The surface covered by the binder lay mainly in the C-terminal part of a zinc-ribbon domain-containing protein from Clostridium, where strands, loops and helices present a mix of nonpolar and charged side chains. The binder was an 81-residue minibinder that met this surface through its second and third helices and the loop between them. All structures and changes in binding were computed, and none was checked by experiment.

Target sequence: MKTCKMQEKFEKEVYDLVEDEYSVVGKYIKGSIKIKMKHNKCEHEWDVIPNKFLQGTRCPECHRGGKKSHEKFVKEVFELVGDEYTVLGKYIKSSKKVRMKHNICGYDEWNVVPDNFLRGTRCPKCAYERISKAQIEKHKK

Starting binder: SSKEIMDIIKSVVKKAKKNNLSQFRAFMMLMDAMQDYFAERYDEDDDDDGYYEYNEYYIDDEFQEEMGKMFFDAFDKAGKQ

Predicted complex (target, then binder):
Amino acid sequence: MKTCKMQEKFEKEVYDLVEDEYSVVGKYIKGSIKIKMKHNKCEHEWDVIPNKFLQGTRCPECHRGGKKSHEKFVKEVFELVGDEYTVLGKYIKSSKKVRMKHNICGYDEWNVVPDNFLRGTRCPKCAYERISKAQIEKHKK
Amino acid sequence: SSKEIMDIIKSVVKKAKKNNLSQFRAFMMLMDAMQDYFAERYDEDDDDDGYYEYNEYYIDDEFQEEMGKMFFDAFDKAGKQ
Repeated sequence: MKTCKMQEKFEKEVYDLVEDEYSVVGKYIKGSIKIKMKHNKCEHEWDVIPNKFLQGTRCPECHRGGKKSHEKFVKEVFELVGDEYTVLGKYIKSSKKVRMKHNICGYDEWNVVPDNFLRGTRCPKCAYERISKAQIEKHKK
Repeated sequence: SSKEIMDIIKSVVKKAKKNNLSQFRAFMMLMDAMQDYFAERYDEDDDDDGYYEYNEYYIDDEFQEEMGKMFFDAFDKAGKQ
């Protein structure tokens, strides 16, 4: 049974930053080699570079969706906006654009980054019409 | 940065006028380019080692309105030539 001094040092640094919110699960090799960590509240385990964790990187499941299925993404869209939008394309990951339709105005040529949609980005045709109308009203005086 | 955003707006307007695109299509092109601009601030997709909260910008209604005003002004100025 052998404990690396670097392992103990890293575990202390983690505890000093986040107390018992996170646990070190894997073996520490060095600050640039990924180590398995656990976010205790959500039970999610992931591999993270120790130096990035010490700099502020945290559980990806809690701050944004990890890689999720298309079906989960469609459910999240429904929970946010009901049937006002239809997911036309296949969700691959949160940074890959997916085709959406805004059912109310009918615009179906919109390719949106899913993370942006989940954070609040909405139909650009409706934005165009809203802003264009405001510009016309300003000129009419 | 607001200089980078204005440069993107000017580039989109220039491309739209060159290709004889409608104002509507130019606006759609702009919104698509804004997504690309903010997406470049994300990590490589294959290496998901965590979330870092350094990027506060995303495209909400207020951002769209500011971008729209700047876009319409730039588009009008380009048409006066």

Mutations always refer to the binder. Each design was made from, and compared with, the incumbent, meaning the best design up to that point. Its mutations were carried forward only if it ranked better.

## Design 1

With R25->N and G50->M, the design ranked about level with the starting binder. R25, in helix 2, gave up its salt bridge to target E109, while loop position 50 lost its faint contacts and neighboring D49 and Y51 lost backbone hydrogen bonds to the target. These interactions appeared dispensable here.

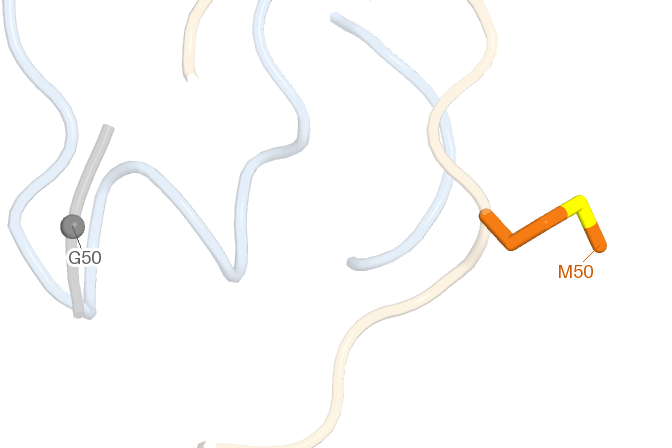
G50->M with the old binder laid onto the new pose, the old side chain gray and the new orange; target residues, blue in close-ups, are too distant to be drawn. The close-ups each come from a single predicted structure, whose polar contacts are dashed; the text follows the consensus of the predictions, so the two can differ.

## Design 2

D48->S and D49->E, where helix 2 runs into the loop, left predicted binding essentially unchanged. D49 had made a salt bridge to target K52 and a backbone hydrogen bond to target W46, whereas the longer glutamate only grazed the target. Position 48 was marginal before and after. This secondary patch seemed to contribute little.

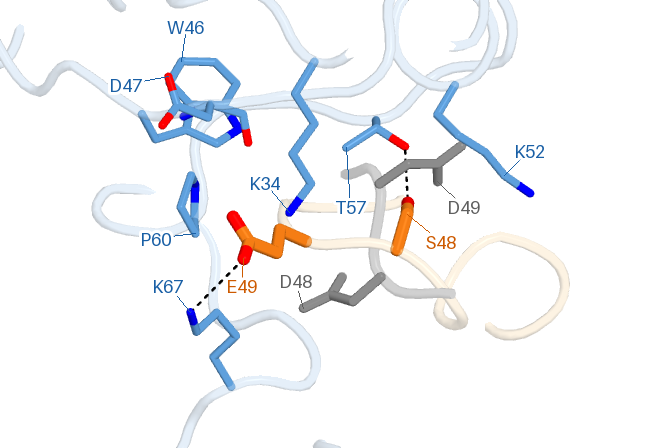
D48->S and D49->E, with target W46, D47, K52 and T57.

## Design 3

R25->A, D36->H, D45->E and D47->F, all in helix 2, gave a poorer predicted binder. The salt bridges from R25 to target E109 and from D49 to target K52 disappeared, but similar losses had been tolerated already. Positions 45 and 47 made no lasting contact. That left D36 as a plausible cause, since the mostly neutral histidine did not replace its salt bridge to target K97.

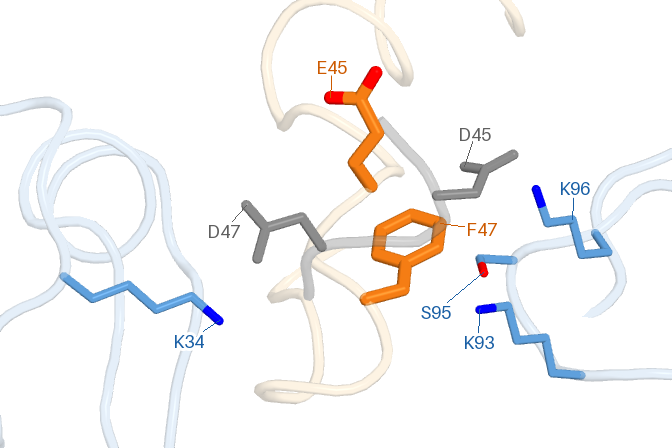
D45->E and D47->F, with target K34, K93, S95 and K96.

## Design 4

Q23->K and Y42->R, both in helix 2, raised computed binding and made a new incumbent. K23 lay against target Y128, to which the glutamine had hydrogen-bonded. Y42 had been idle, but R42 formed a salt bridge with target D115 and a hydrogen bond with target N116, despite the like charge of target R119 nearby. Binder Q35 and D76 also gained hydrogen bonds, to target N116 and Q135 respectively. The arginine's long polar reach offered the likeliest explanation, though neither mutation was tried alone.

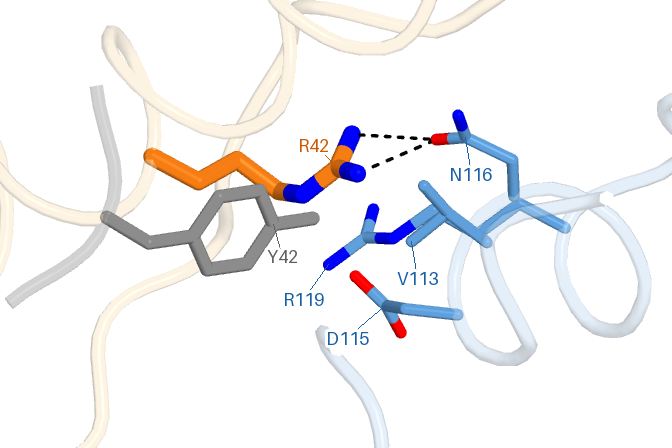
Y42->R with target V113, D115, N116 and R119, the old binder laid onto the new pose.

## Design 5

The helix 2 mutations K23->I, F27->I, M31->Y and Q35->W ranked far worse, and the complex could not be modelled reliably. In the incumbent, K23, F27 and M31 had covered the target helix around P124 and Y128, and Q35 had hydrogen-bonded to the backbone of target N111 and V113. Larger rings at 31 and 35 may have crowded the interface, but there were no dependable new contacts to judge by.

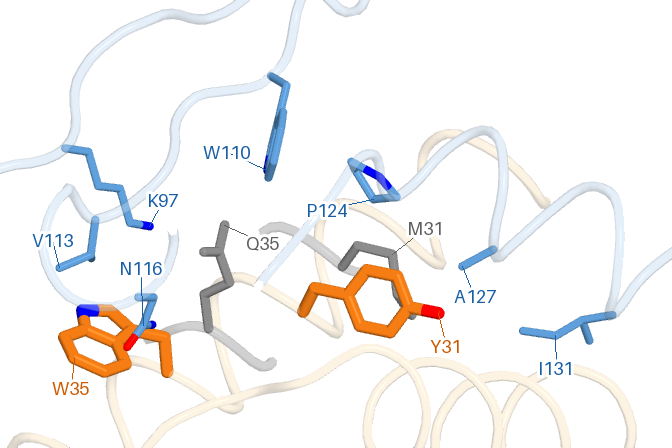
Q35->W and M31->Y, with target K97, W110, V113, N116 and P124.

## Design 6

K23->M, R25->A, M28->D and Q64->D were predicted to bind far worse. M23 still touched target Y128, while A25 lost the bridge to target E109. M28 had rested on target Y107 and P124, but aspartate offered only a hydrogen bond to the tyrosine. In helix 3, D64 exchanged contacts with target A127 and the R122 backbone for a salt bridge to target R130, and the binder moved. Putting charges against nonpolar surface probably cost more than the new polar bonds repaid.

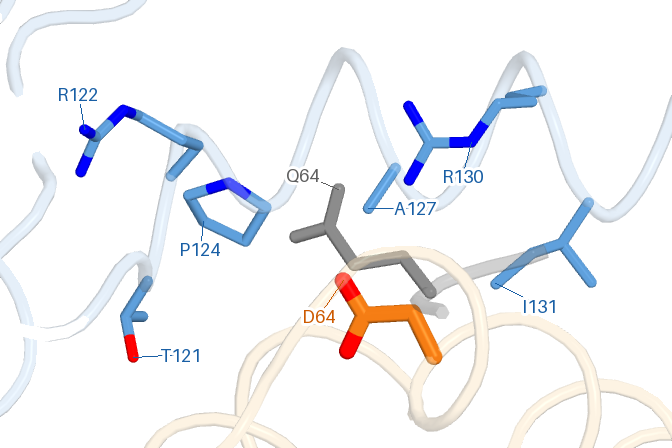
Q64->D, with target T121, R122, A127 and R130.

## Design 7

Computed binding went down with K23->R and F72->K. R23 preserved the contact with target Y128. The helix 3 ring of F72 had spanned target Y128, I131 and S132, whereas lysine reached only target Q135, and binder F27 lost its hold on target P124 and A127. A flexible, charged side chain seemed a poor cover for this largely nonpolar face.

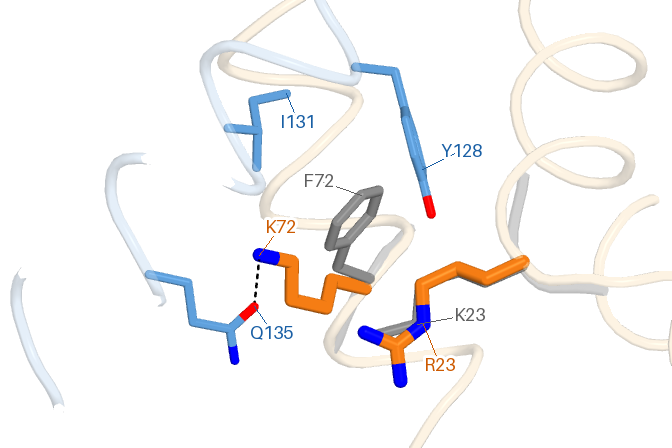
F72->K and K23->R with target Y128, I131 and Q135, the old binder laid onto the new pose.

## Design 8

K23->A, Q35->S, Y54->W and F72->Y produced a far poorer predicted binder. Serine hydrogen-bonded to target N116 but was apparently too short to reach the target strand at N111 to V113, as Q35 had. A23 and Y72 both largely lost target Y128, while loop position 54 remained peripheral. Two separate parts of the interface thus thinned at once.

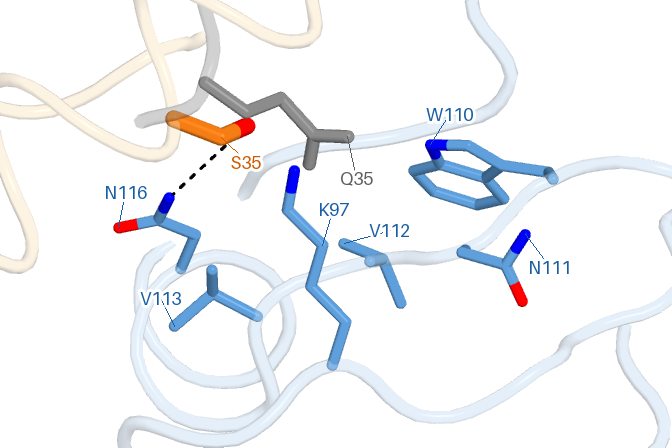
Q35->S, with target N111, V112, V113 and N116.

## Design 9

The combination of F24->M, R25->K, Y52->E and F72->M ranked worse. Of the target residues Y107, K125 and Y128 that F24 had touched, methionine kept only Y128. K25 missed target E109, E52 stayed clear of the target, and M72 traded target S132 for Q135 as the binder repositioned. Flexible methionines may have fitted the target helix less well than flat rings.

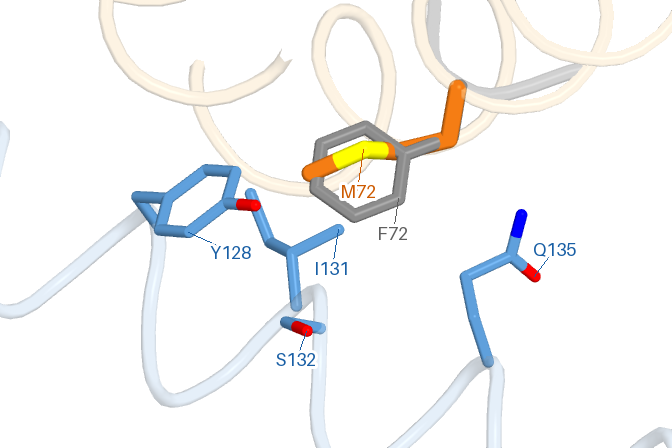
F72->M with target Y128, I131, S132 and Q135, the old binder laid onto the new pose.

## Design 10

R25->T and M28->L were expected to hurt binding. T25 lost the salt bridge to target E109, while L28 touched the same target Y107 and P124 as methionine. The binder shifted, and its Q35 and D76 lost their hydrogen bonds to target N116 and Q135. Leucine's branched shape might have been responsible, but the contacts did not settle this.

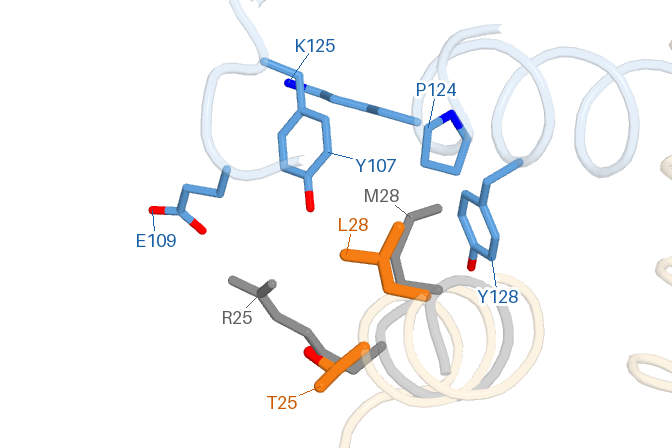
M28->L and R25->T, with target Y107, E109, P124 and K125.

## Design 11

F27->L, D32->Q, D43->F and K69->I made no clear difference to predicted binding. In an altered pose, L27 kept target Y128 and I131 but no longer reached P124 or A127. Q32 replaced a salt bridge with hydrogen bonds to target K97 and the N111 backbone. F43 met target S94, S95 and D115, and I69 met target A134. Gains and losses may have cancelled.

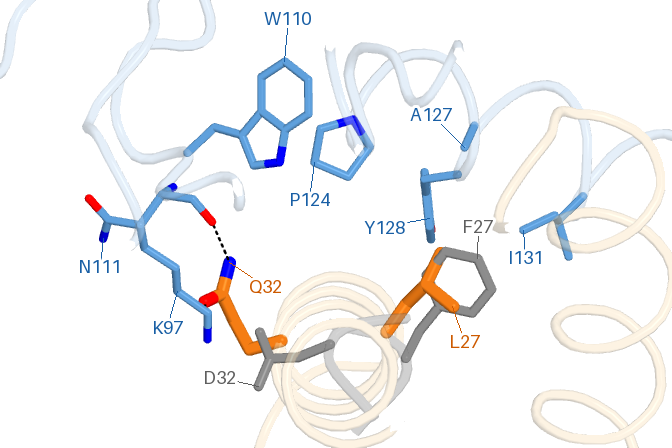
F27->L and D32->Q, with target K97, N111, P124, Y128 and I131.

## Design 12

Changing D43->Y and D48->M, late in helix 2, left the ranking about the same. Neither aspartate had held the target in the incumbent. Y43 merely brushed target S94, S95 and D115, and M48 found no partner, so the added bulk built little interface. Binder Q35 lost its hydrogen bond to target N116 without evident cost.

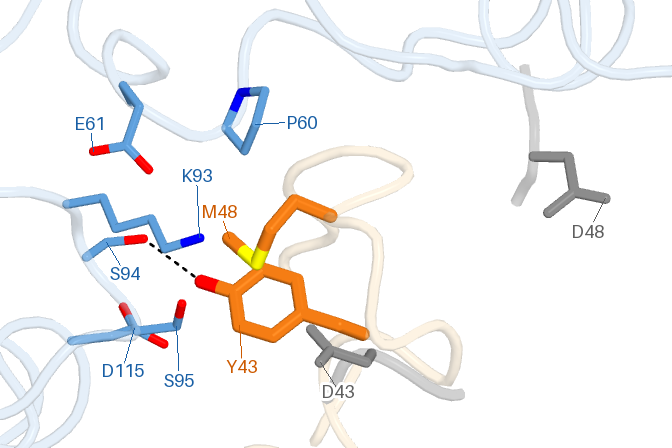
D48->M and D43->Y with target S94, S95 and D115, the old binder laid onto the new pose.

## Design 13

The pair Y51->E and F72->L was predicted to bind worse. Loop residue Y51 had only a faint contact to lose. L72 retained target Y128 and I131 but not S132, and as the binder moved, its D61 lost a salt bridge to target R130. Hydrophobicity alone seemed insufficient at position 72, where shape probably mattered too.

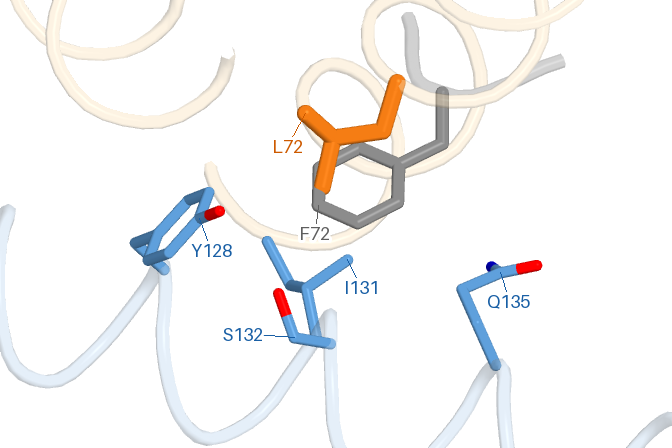
F72->L, with target Y128, I131, S132 and Q135.

## Design 14

With Q35->K and D76->E, computed binding fell sharply. Neither new side chain held the target, so Q35's bonds to the target strand and D76's bond to target Q135 were gone. The binder resettled, gaining loop contacts through Y58 while F27 and M28 lost some of theirs. Lysine cannot both donate and accept hydrogen bonds as an amide does, which may explain why it did not engage the target backbone.

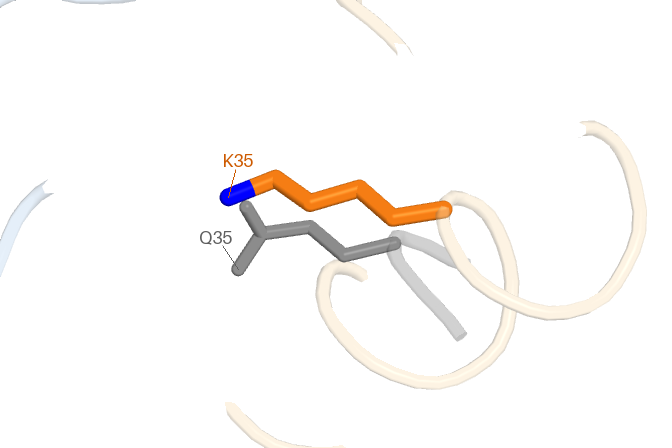
Q35->K with the old binder laid onto the new pose and no target residue near enough to be drawn.

## Design 15

E40->R, I59->F, D61->E and E65->I ranked better and became the incumbent. R40 made no lasting contact, and loop residue F59 preserved the interactions with target T121. The larger changes were in helix 3, which settled differently along with the rest of the binder. E61 kept the salt bridge to target R130, lay against target R122 and gained a backbone hydrogen bond to target G120. I65 gave up its own bridge to target R130 to nestle among target A127, R130 and I131. One acid for the arginine, with a hydrophobic neighbor, appeared to suit this surface better than two acids.

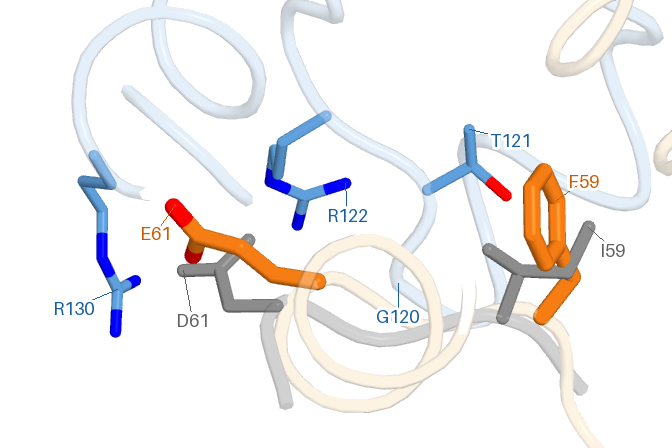
I59->F and D61->E with target G120, T121, R122 and R130, the old binder laid onto the new pose.

## Design 16

A39->L and D43->R, in helix 2, gave a better predicted binder and were carried forward. Alanine had scarcely reached target N116, whereas leucine made contact with target S95 and V113. R43 lost the aspartate's hydrogen bond to target Q55 and only skimmed target S95. The binder adjusted, and its F72 extended to target Q135. Leucine filling space beside a valine was the more plausible source of the gain, although it was not isolated.

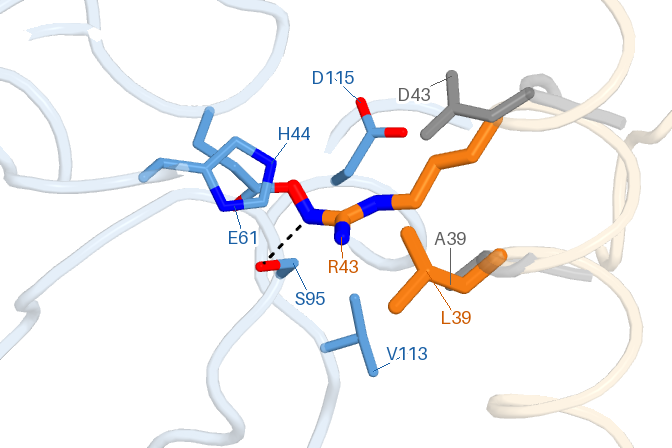
D43->R and A39->L with target S95, V113 and D115, the old binder laid onto the new pose.

## Design 17

R25->K, F27->I, R43->Y and F59->A lowered computed binding. K25 again missed target E109, and Y43 leaned on target S95. I27 kept target Y128 but lost P124, A127 and I131, while A59 kept backbone hydrogen bonding to target T121 without the packing. The binder also shifted. Since leucine at 27 had been tolerated in design 11, isoleucine's shape or the other losses may have mattered more than the missing ring itself.

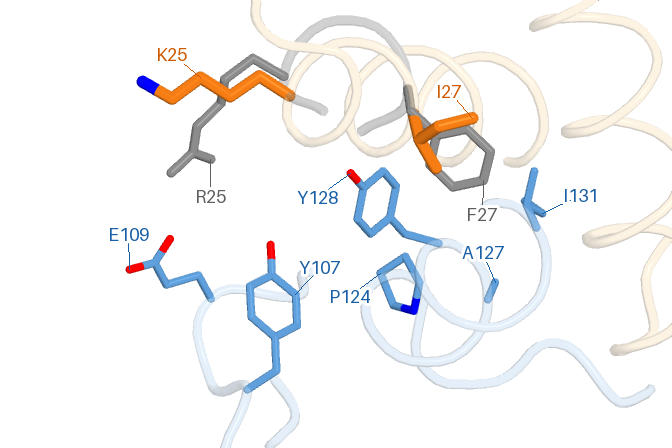
F27->I and R25->K, with target E109, P124, A127, Y128 and I131.

## Design 18

D32->F, D49->Q, D60->N and I65->T ranked below the incumbent. F32 touched target K97 but could not pair with its charge, Q49 was marginal, and N60 stayed against target G120. T65 hydrogen-bonded to target R130 but gave up the nonpolar contacts with target A127 and I131, and the binder moved. Position 32 had turned nonpolar beside a charge and position 65 polar beside a hydrophobic patch, and either could explain the decline.

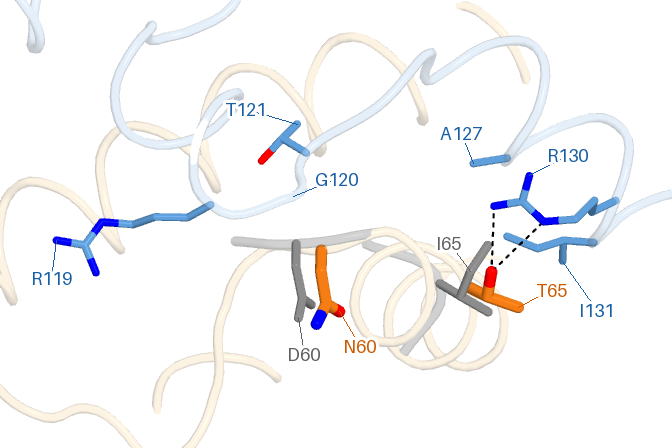
I65->T and D60->N, with target G120, A127, R130 and I131.

## The best design and what the target favored

Design 16 was the best overall and ranked far better than the start, with a confidently modelled interface. It carried Q23->K, A39->L, E40->R, Y42->R, D43->R, I59->F, D61->E and E65->I.

Final binder: SSKEIMDIIKSVVKKAKKNNLSKFRAFMMLMDAMQDYFLRRRREDDDDDGYYEYNEYYFDEEFQIEMGKMFFDAFDKAGKQ

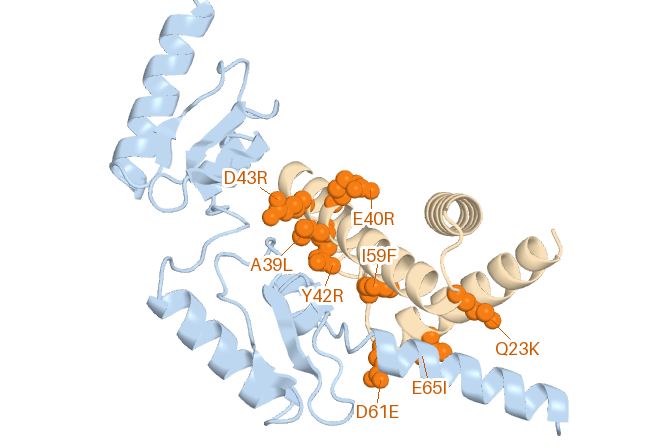
The whole final complex, with the target pale blue, the binder pale orange and side chains that differ from the start as orange spheres.

The predictions favored nonpolar cover for the target helix around P124, A127, Y128 and I131, supplied by binder F24, F27, M28, M31, I65 and F72. Every design that replaced F72 or M28 ranked worse, even with similar side chains. Every design that replaced Q35 ranked far worse, suggesting a need for an amide long enough to reach the backbone of target N111 and V113. Mutations always came in groups, so these assignments remained inferences.

Around that core, the predictions favored leucine at 39 beside target V113, arginine at 42 for target D115 and N116, acidic or amide groups at 32 and an acid at 36 for target K97, a sizable hydrophobic residue at 59 against target T121, and glutamate at 61 for target R130. Binder positions 48 to 50 were tolerant, and the R25 salt bridge was dispensable in one setting. The changes to avoid, by these predictions, were putting charges on the nonpolar core, trading its close packing for isolated polar bonds, and disturbing Q35.